# Designing a minibinder for FliT

The target is the flagellar protein FliT from Paenibacillus.

Target sequence: MHDLTLLLSRLRDLTVTIVENIDKVTYEKLETFVEERDELCADLINKSKLSGGLNEEQKASLKWILSQDQTILKKMEHYRDEASDWLLRNQQNKSRKLAYNAEYDYESMFIDFKK

Starting binder: SKKKKKMAKIFEKAKKKLKEKIDEDEDNEDDIEKDVREFIKEEGDDDIDEEEIEELVEVGKKIFIPLKFDKRIKRFRKLKKFFEEFDEQ

Computed backbone of the complex, before any changes:
Amino acid sequence: MHDLTLLLSRLRDLTVTIVENIDKVTYEKLETFVEERDELCADLINKSKLSGGLNEEQKASLKWILSQDQTILKKMEHYRDEASDWLLRNQQNKSRKLAYNAEYDYESMFIDFKK
Amino acid sequence: SKKKKKMAKIFEKAKKKLKEKIDEDEDNEDDIEKDVREFIKEEGDDDIDEEEIEELVEVGKKIFIPLKFDKRIKRFRKLKKFFEEFDEQ
């Protein structure tokens, strides 16, 4: 019981911090946040199964955390798309005649990850 | 055209290996140069010079970011799926 509430509090604190700074967050800070969230989420899921679930207050806390997901996902997709655009520009600038097939391969790679 | 096909083949192998490492949480950006150089050796290709190798390494590092975020997006969505299944019980 207390362990679940502590994990949700940590998840909430991480979520508040990243969302409050979302416009200026760097890809490094975003990556650190995602790794910390992954660890807390795995622990939460495991302990929830052992304790027979979440109470209503804990469910409400998790719902709020999940409600922030679209804001965070948009930033993650921004950095993913920014890197993809750099790859396309780099191929055009350095090896224009050689790069057309490589440009196509880059787009195919990123399409698979959008699912 | 022959060199272009070789570069594309090396790129695809590097992409596949990076995705596998990221999927297994063994991702390390510092290993990208080592992996690219190993792929060049495996193809038995002496036609690729050091400047081209460095370009492939730089491209590999830039691919690393979107591949890592794509995996993290999948993990991000797992928590919602867990909550939906749990809440239905």
């Amino acid at each position: 019981m207390h362990d679940l509430t502590l994990l949700l509090s940590r998840l909430r604190d991480l979520t508040v911090t990243i969302v409050e700074n979302i416009d200026k967050v760097t890809y490094e800070k975003l990556e650190t946040f995602v790794e910390e969230r992954d660890e807390l989420c795995a622990d939460l899921i495991n302990k929830s199964k052992l304790s027979g679930g979440l109470n209503e207050e804990q469910k409400a806390s998790l719902k709020w955390i999940l409600s922030q997901d679209q804001t965070i996902l948009k930033k993650m997709e921004h950095y993913r798309d920014e890197a993809s655009d750099w790859l396309l520009r780099n191929q055009q600038n350095k090896s224009r005649k050689l790069a057309y097939n490589a440009e196509y391969d880059y787009e195919s790679m990123f399409i698979d990850f959008k699912k | 055209s022959k060199k272009k096909k070789k570069m594309a083949k090396i790129f695809e192998k590097a992409k596949k290996k990076l995705k596998e490492k990221i999927d297994e949480d063994e991702d390390n950006e510092d290993d990208i140069e080592k992996d690219v150089r190993e792929f060049i050796k495996e193809e038995g290709d002496d036609d690729i010079d050091e400047e081209e190798i460095e370009e492939l390494v730089e491209v590999g590092k830039k691919i690393f970011i979107p591949l890592k975020f794509d995996k993290r997006i999948k993990r991000f969505r797992k928590l919602k799926k867990f909550f939906e299944e749990f809440d239905e019980q």

All structures and binding effects here are computed, and none has been tested experimentally.

## The middle of the binder's third helix

Problem: What happens when the starting binder, the initial template, takes the replacements Asp70 to Trp and Ile73 to Leu?

Solution: Computed binding goes down, and the design cannot be placed reliably on FliT. In the template, Asp70 forms a salt bridge with target Arg80, and Ile73 touches target Leu73 and Met76. Losing the charge pair may matter, but the new contacts are unknown.

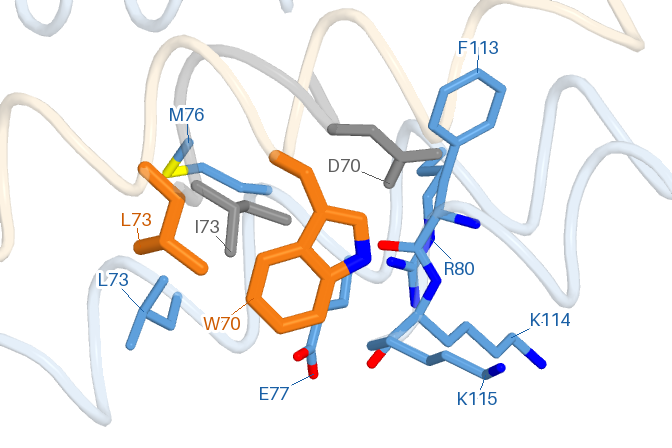
Asp70 to Trp and Ile73 to Leu, overlaid on the template's pose near target Leu73, Met76 and Arg80, with old side chains gray, new ones orange and target residues blue. These views use one predicted model apiece and draw its polar contacts as dashes; only those that persist from model to model count as bonds in the text.

Problem: How do Pro66 to Val and Arg72 to Trp affect the template?

Solution: Predicted binding is much stronger, and this design becomes the template. Val66 keeps proline's contact with target Ala83, exchanging Arg80 and Phe110 for Ser84. Trp72 gives up a salt bridge to target Glu35 but spreads from Val34 onto Tyr27 and Glu31. A broader nonpolar surface and a helix freed of proline could both contribute.

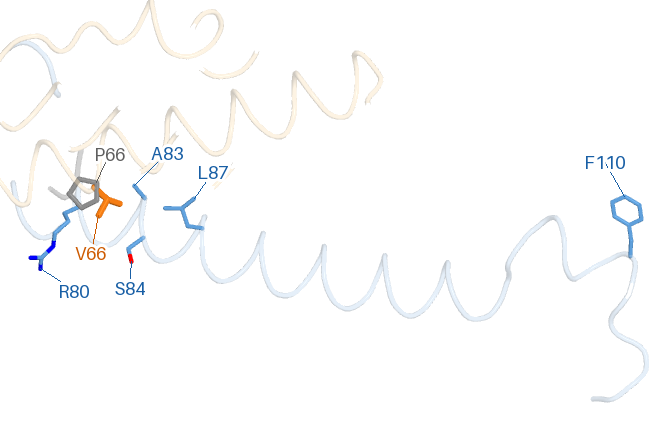
Pro66 to Val beside target Arg80, Ala83 and Ser84.

## Along the third helix and beyond

Problem: What follows from Arg75 to Lys, Leu79 to Ala and Lys80 to Ala?

Solution: Predicted affinity is about the same, so the template stays. Lys75 preserves the salt bridge to target Asp38, Ala79 still reaches target Cys41, and binder position 80 remains marginal.

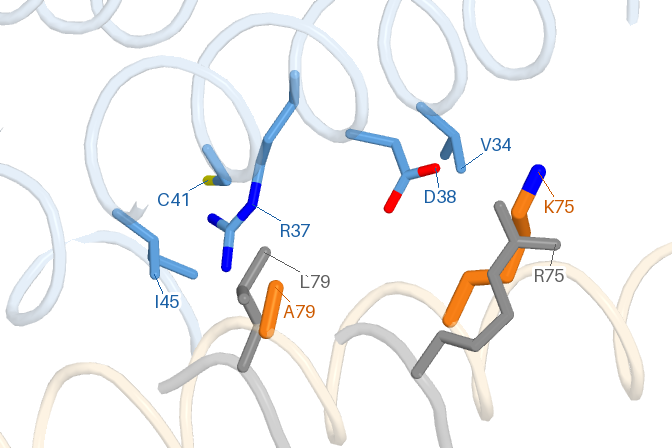
Arg75 to Lys and Leu79 to Ala near target Asp38 and Cys41.

Problem: Do Glu55 to Ala and Lys68 to Leu make a difference?

Solution: Computed binding hardly moves, and neither is kept. Ala55 loses the salt bridge to target Lys94, while Leu68 settles against target Tyr27, which lysine only grazes. The effects may cancel, or both may be small.

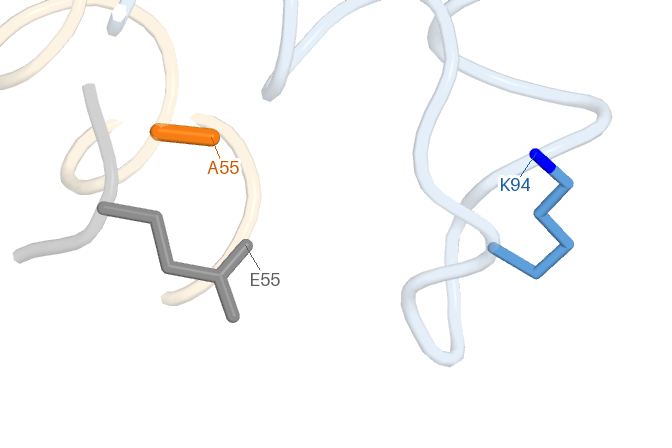
Glu55 to Ala near target Lys94.

Problem: How does a design with Glu58 to Tyr, Ile73 to Val and Asp87 to Glu fare?

Solution: It is predicted to bind about as tightly as the template, which stays. Tyr58 retains contact with target Trp86, and Glu87 loses a faint touch on target Lys59. The shorter Val73 withdraws from target Met76, Glu77 and Arg80, suggesting that this packing is dispensable.

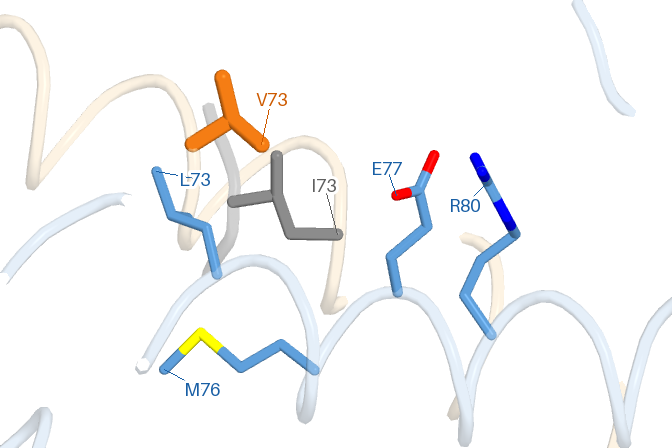
Ile73 to Val near target Leu73, Met76, Glu77 and Arg80.

Problem: What about Lys62 to His, Phe69 to Leu and Ile73 to Arg?

Solution: Predicted binding is similar, leaving the template in place. His62 keeps target Ala83, Trp86 and Leu87. Leu69 loses target Leu30 but still covers Tyr27, Met76, Tyr79 and Arg80. Arg73 lies against target Leu73 and Met76, despite bringing positive charge near Arg80.

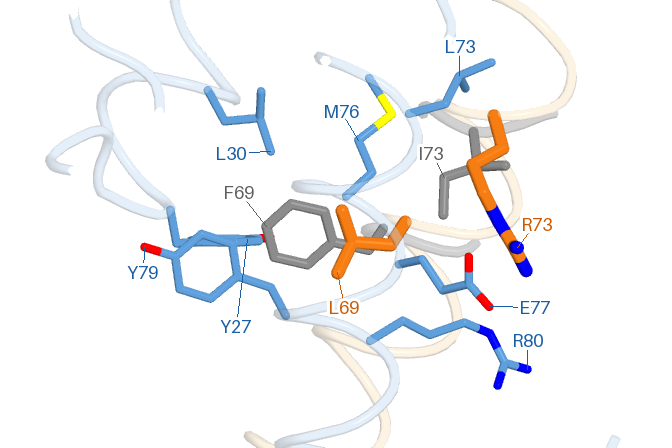
Phe69 to Leu and Ile73 to Arg near target Tyr27, Met76 and Arg80.

Problem: What do Val66 to Leu and Glu84 to Ser do?

Solution: The pair is predicted to destabilize the complex and is dropped. Leu66 meets target Arg80 instead of Ala83 and Ser84. Binder position 84 makes no lasting contact either way, so the likelier cause is that leucine is too long for valine's niche.

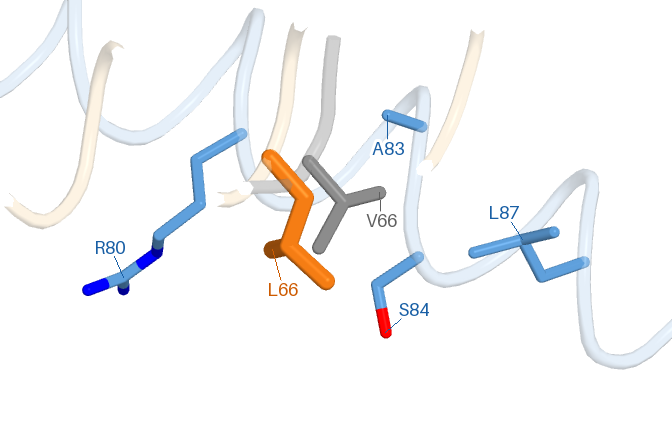
Val66 to Leu near target Arg80, Ala83 and Ser84.

Problem: What results from Lys4 to Arg, in the first helix, with Phe69 to Asp?

Solution: Predicted affinity is lower, so the template stays. Arg4 keeps target Leu98 and adds Tyr104. Asp69 retains target Arg80 but abandons Tyr27, Leu30, Met76 and Tyr79. A carboxylate probably suits this largely nonpolar patch poorly.

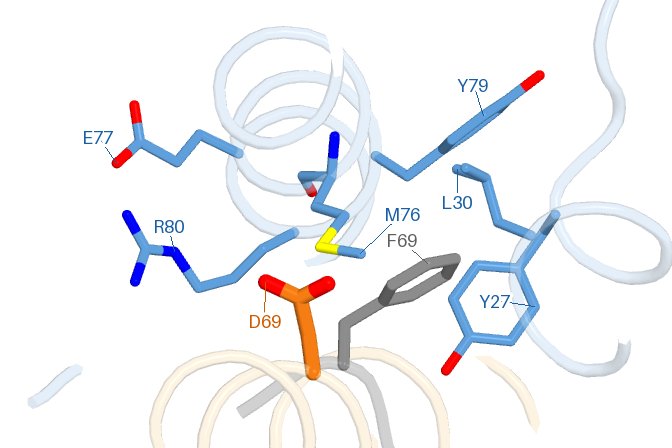
Phe69 to Asp near target Tyr27, Leu30, Met76, Tyr79 and Arg80.

## The third helix's aromatic face

Problem: How does the template respond to Phe76 to Trp, Leu79 to Glu and Phe83 to Trp?

Solution: Computed binding stays level, and none is adopted. Trp76 occupies phenylalanine's site around target Phe33, Ile72 and Leu73, adding a hydrogen bond to Asp38. Glu79 leaves target Cys41 for a salt bridge with Arg37, possibly offset by repulsion from Asp38. Trp83 keeps target Leu44, Ile45, Leu62 and Leu66, trading Cys41 for Ser48.

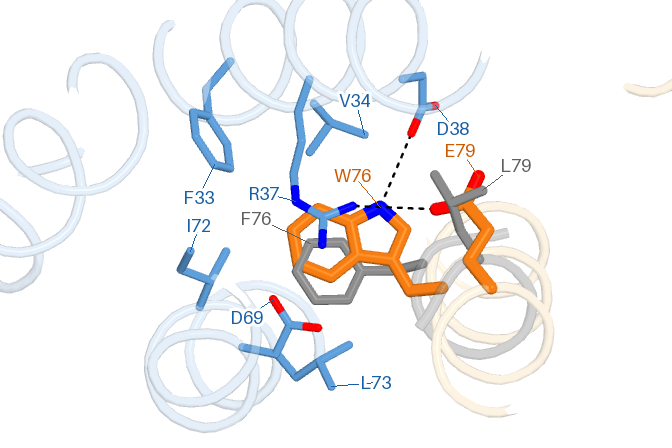
Phe76 to Trp and Leu79 to Glu near target Phe33, Arg37 and Asp38.

Problem: Do Phe86 to Leu and Asp87 to His, near the binder's C-terminus, matter?

Solution: Predicted affinity changes little, and the template stays. Leu86 loses target Gly53 and Leu54 and only brushes Ser48. His87 rests against target Lys59 and Lys63, perhaps compensating.

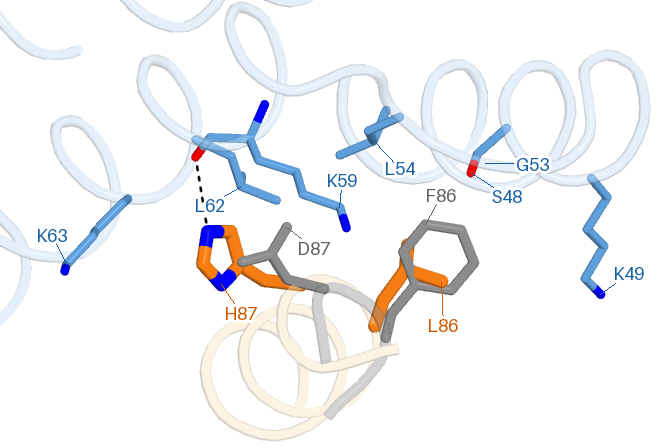
Phe86 to Leu and Asp87 to His near target Ser48, Leu54, Lys59 and Lys63.

Problem: What is the effect of Phe76 to Leu, Phe82 to Gly and Phe86 to Leu?

Solution: Predicted binding is comparable, and the replacements are set aside. Leu76 holds target Ile72, Leu73 and Met76 but loses Phe33, Arg37 and Asp69. Gly82 lets go of target Ile45, and Leu86 has no steady partner. The contacts do not explain why these losses cost so little.

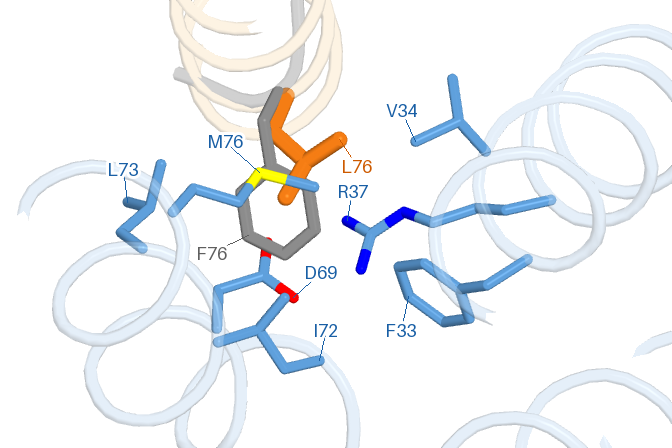
Phe76 to Leu near target Phe33, Ile72, Leu73 and Met76.

Problem: How do Lys68 to Phe, Phe69 to Met and Leu79 to Trp compare with the template?

Solution: Computed binding is roughly equal, so the template stays. Phe68 covers target Tyr27, Glu31 and Val34, and the nonpolar Met69 keeps phenylalanine's partners. Trp79 extends beyond target Cys41 to Ala42 and Ile45 and hydrogen-bonds to Asp38. Extra contact alone is apparently not enough.

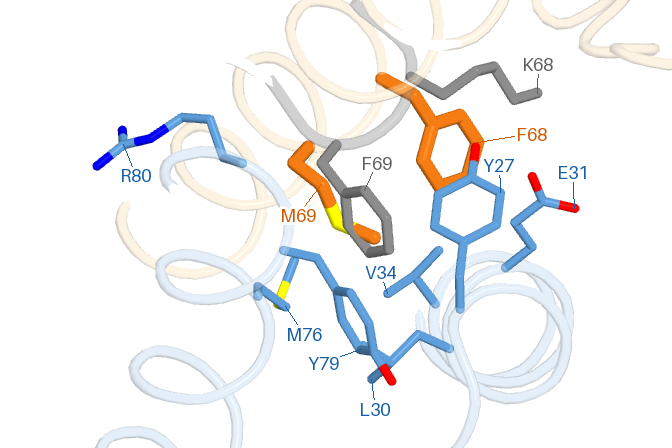
Lys68 to Phe and Phe69 to Met near target Tyr27, Glu31, Val34 and Met76.

Problem: What comes of Phe76 to Met, Leu79 to Asn and Glu84 to Thr?

Solution: Predicted affinity holds steady, and none is carried forward. The flexible binder Met76 reproduces the ring's contacts. Asn79 keeps target Cys41 and hydrogen-bonds to Asp38, while Thr84, like glutamate, stays off the interface.

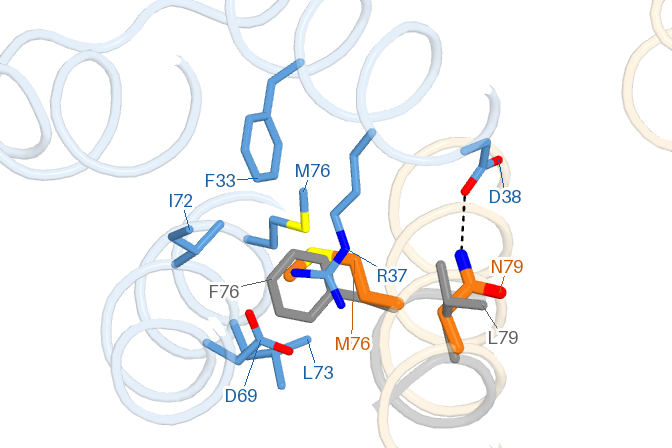
Phe76 to Met and Leu79 to Asn near target Phe33, Arg37 and Asp38.

## The binder's periphery and central face

Problem: What happens with Lys4 to Leu, Asp45 to Phe in a loop, and Glu85 to Asn?

Solution: Computed binding goes up, making this design the template. Leu4 gives target Leu98 a nonpolar partner in place of lysine. Binder Ala8 now meets target Met109, and binder Phe11 and Val59 meet target Phe110. Better packing against FliT's tail may explain the gain, though Phe45 and Asn85, which lack steady target contacts, could act indirectly.

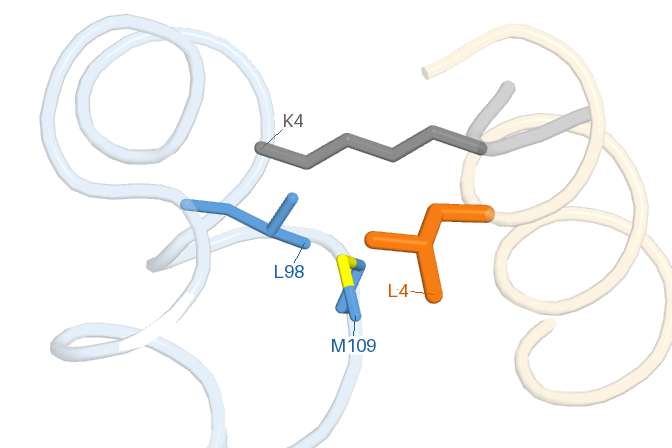
Lys4 to Leu near target Leu98 and Met109, with the old binder overlaid on the new pose.

Problem: How do Phe69 to Val, Arg75 to Leu and Phe76 to Met affect this template?

Solution: The design is predicted to bind more tightly and becomes the template. Val69 keeps only target Met76 and Arg80, while binder Trp72 gains target Leu30. Leu75 meets target Val34, and binder Lys78 takes over the salt bridge to target Asp38. Binder Met76 keeps the ring's partners, adding target Met76 and a backbone hydrogen bond with Arg37. Since this methionine brings no gain in the earlier combination, joint repacking is a plausible cause.

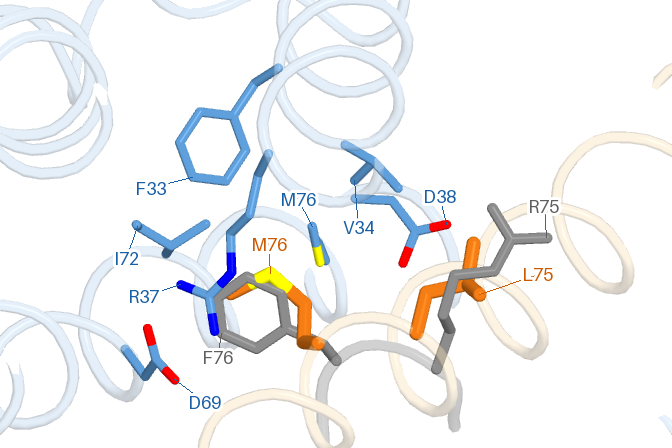
Arg75 to Leu and Phe76 to Met near target Phe33, Val34, Arg37 and Asp38.

Problem: What do Asp47 to Glu, in a loop, and Glu88 to Ile, near the C-terminus, change?

Solution: Predicted binding is essentially unchanged, and the template stays. Neither position has a steady partner on FliT before or after.

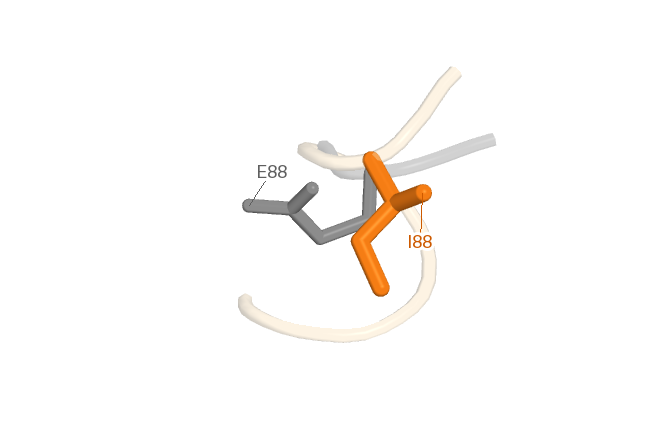
Glu88 to Ile, with no target residue near enough to show.

## What FliT asks of a binder

The best design carries Leu4, Phe45, Val66, Val69, Trp72, Leu75, Met76 and Asn85. Its predicted binding is much stronger than the starting binder's, with a confidently modeled interface.

Best design: SKKLKKMAKIFEKAKKKLKEKIDEDEDNEDDIEKDVREFIKEEGFDDIDEEEIEELVEVGKKIFIVLKVDKWIKLMRKLKKFFENFDEQ

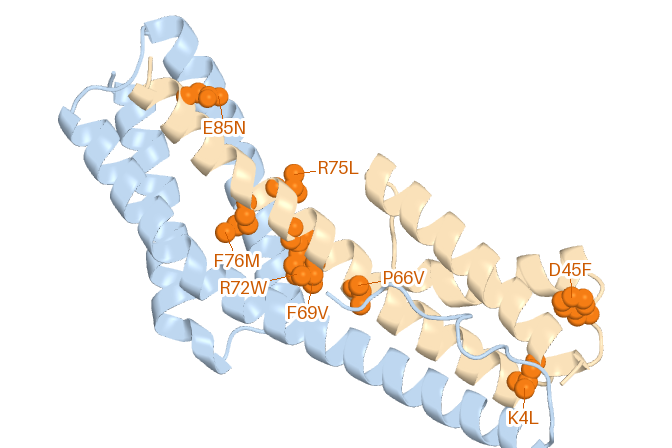
The whole complex, with FliT pale blue, the binder pale orange and side chains that differ from the start as orange spheres.

The predictions favor a long helix with a mostly nonpolar face. Its center pairs compact Val66, against target Ala83 and Ser84, with broad Trp72, across target Tyr27, Leu30 and Val34. Binder positions 69 and 76 accept several hydrophobic side chains, with Val69 and Met76 favored alongside Leu75. Binder Leu79, Phe82, Phe83 and Phe86 extend this face but tolerate change. On the first helix, Leu4, Ala8 and Phe11 offer nonpolar contact to target Leu98, Met109 and Phe110.

The models also favor keeping Asp70 opposite target Arg80, and they argue against Trp70, Leu66 and Asp69 in the binder. Each of these preferences is an inference, because every replacement is tried together with others.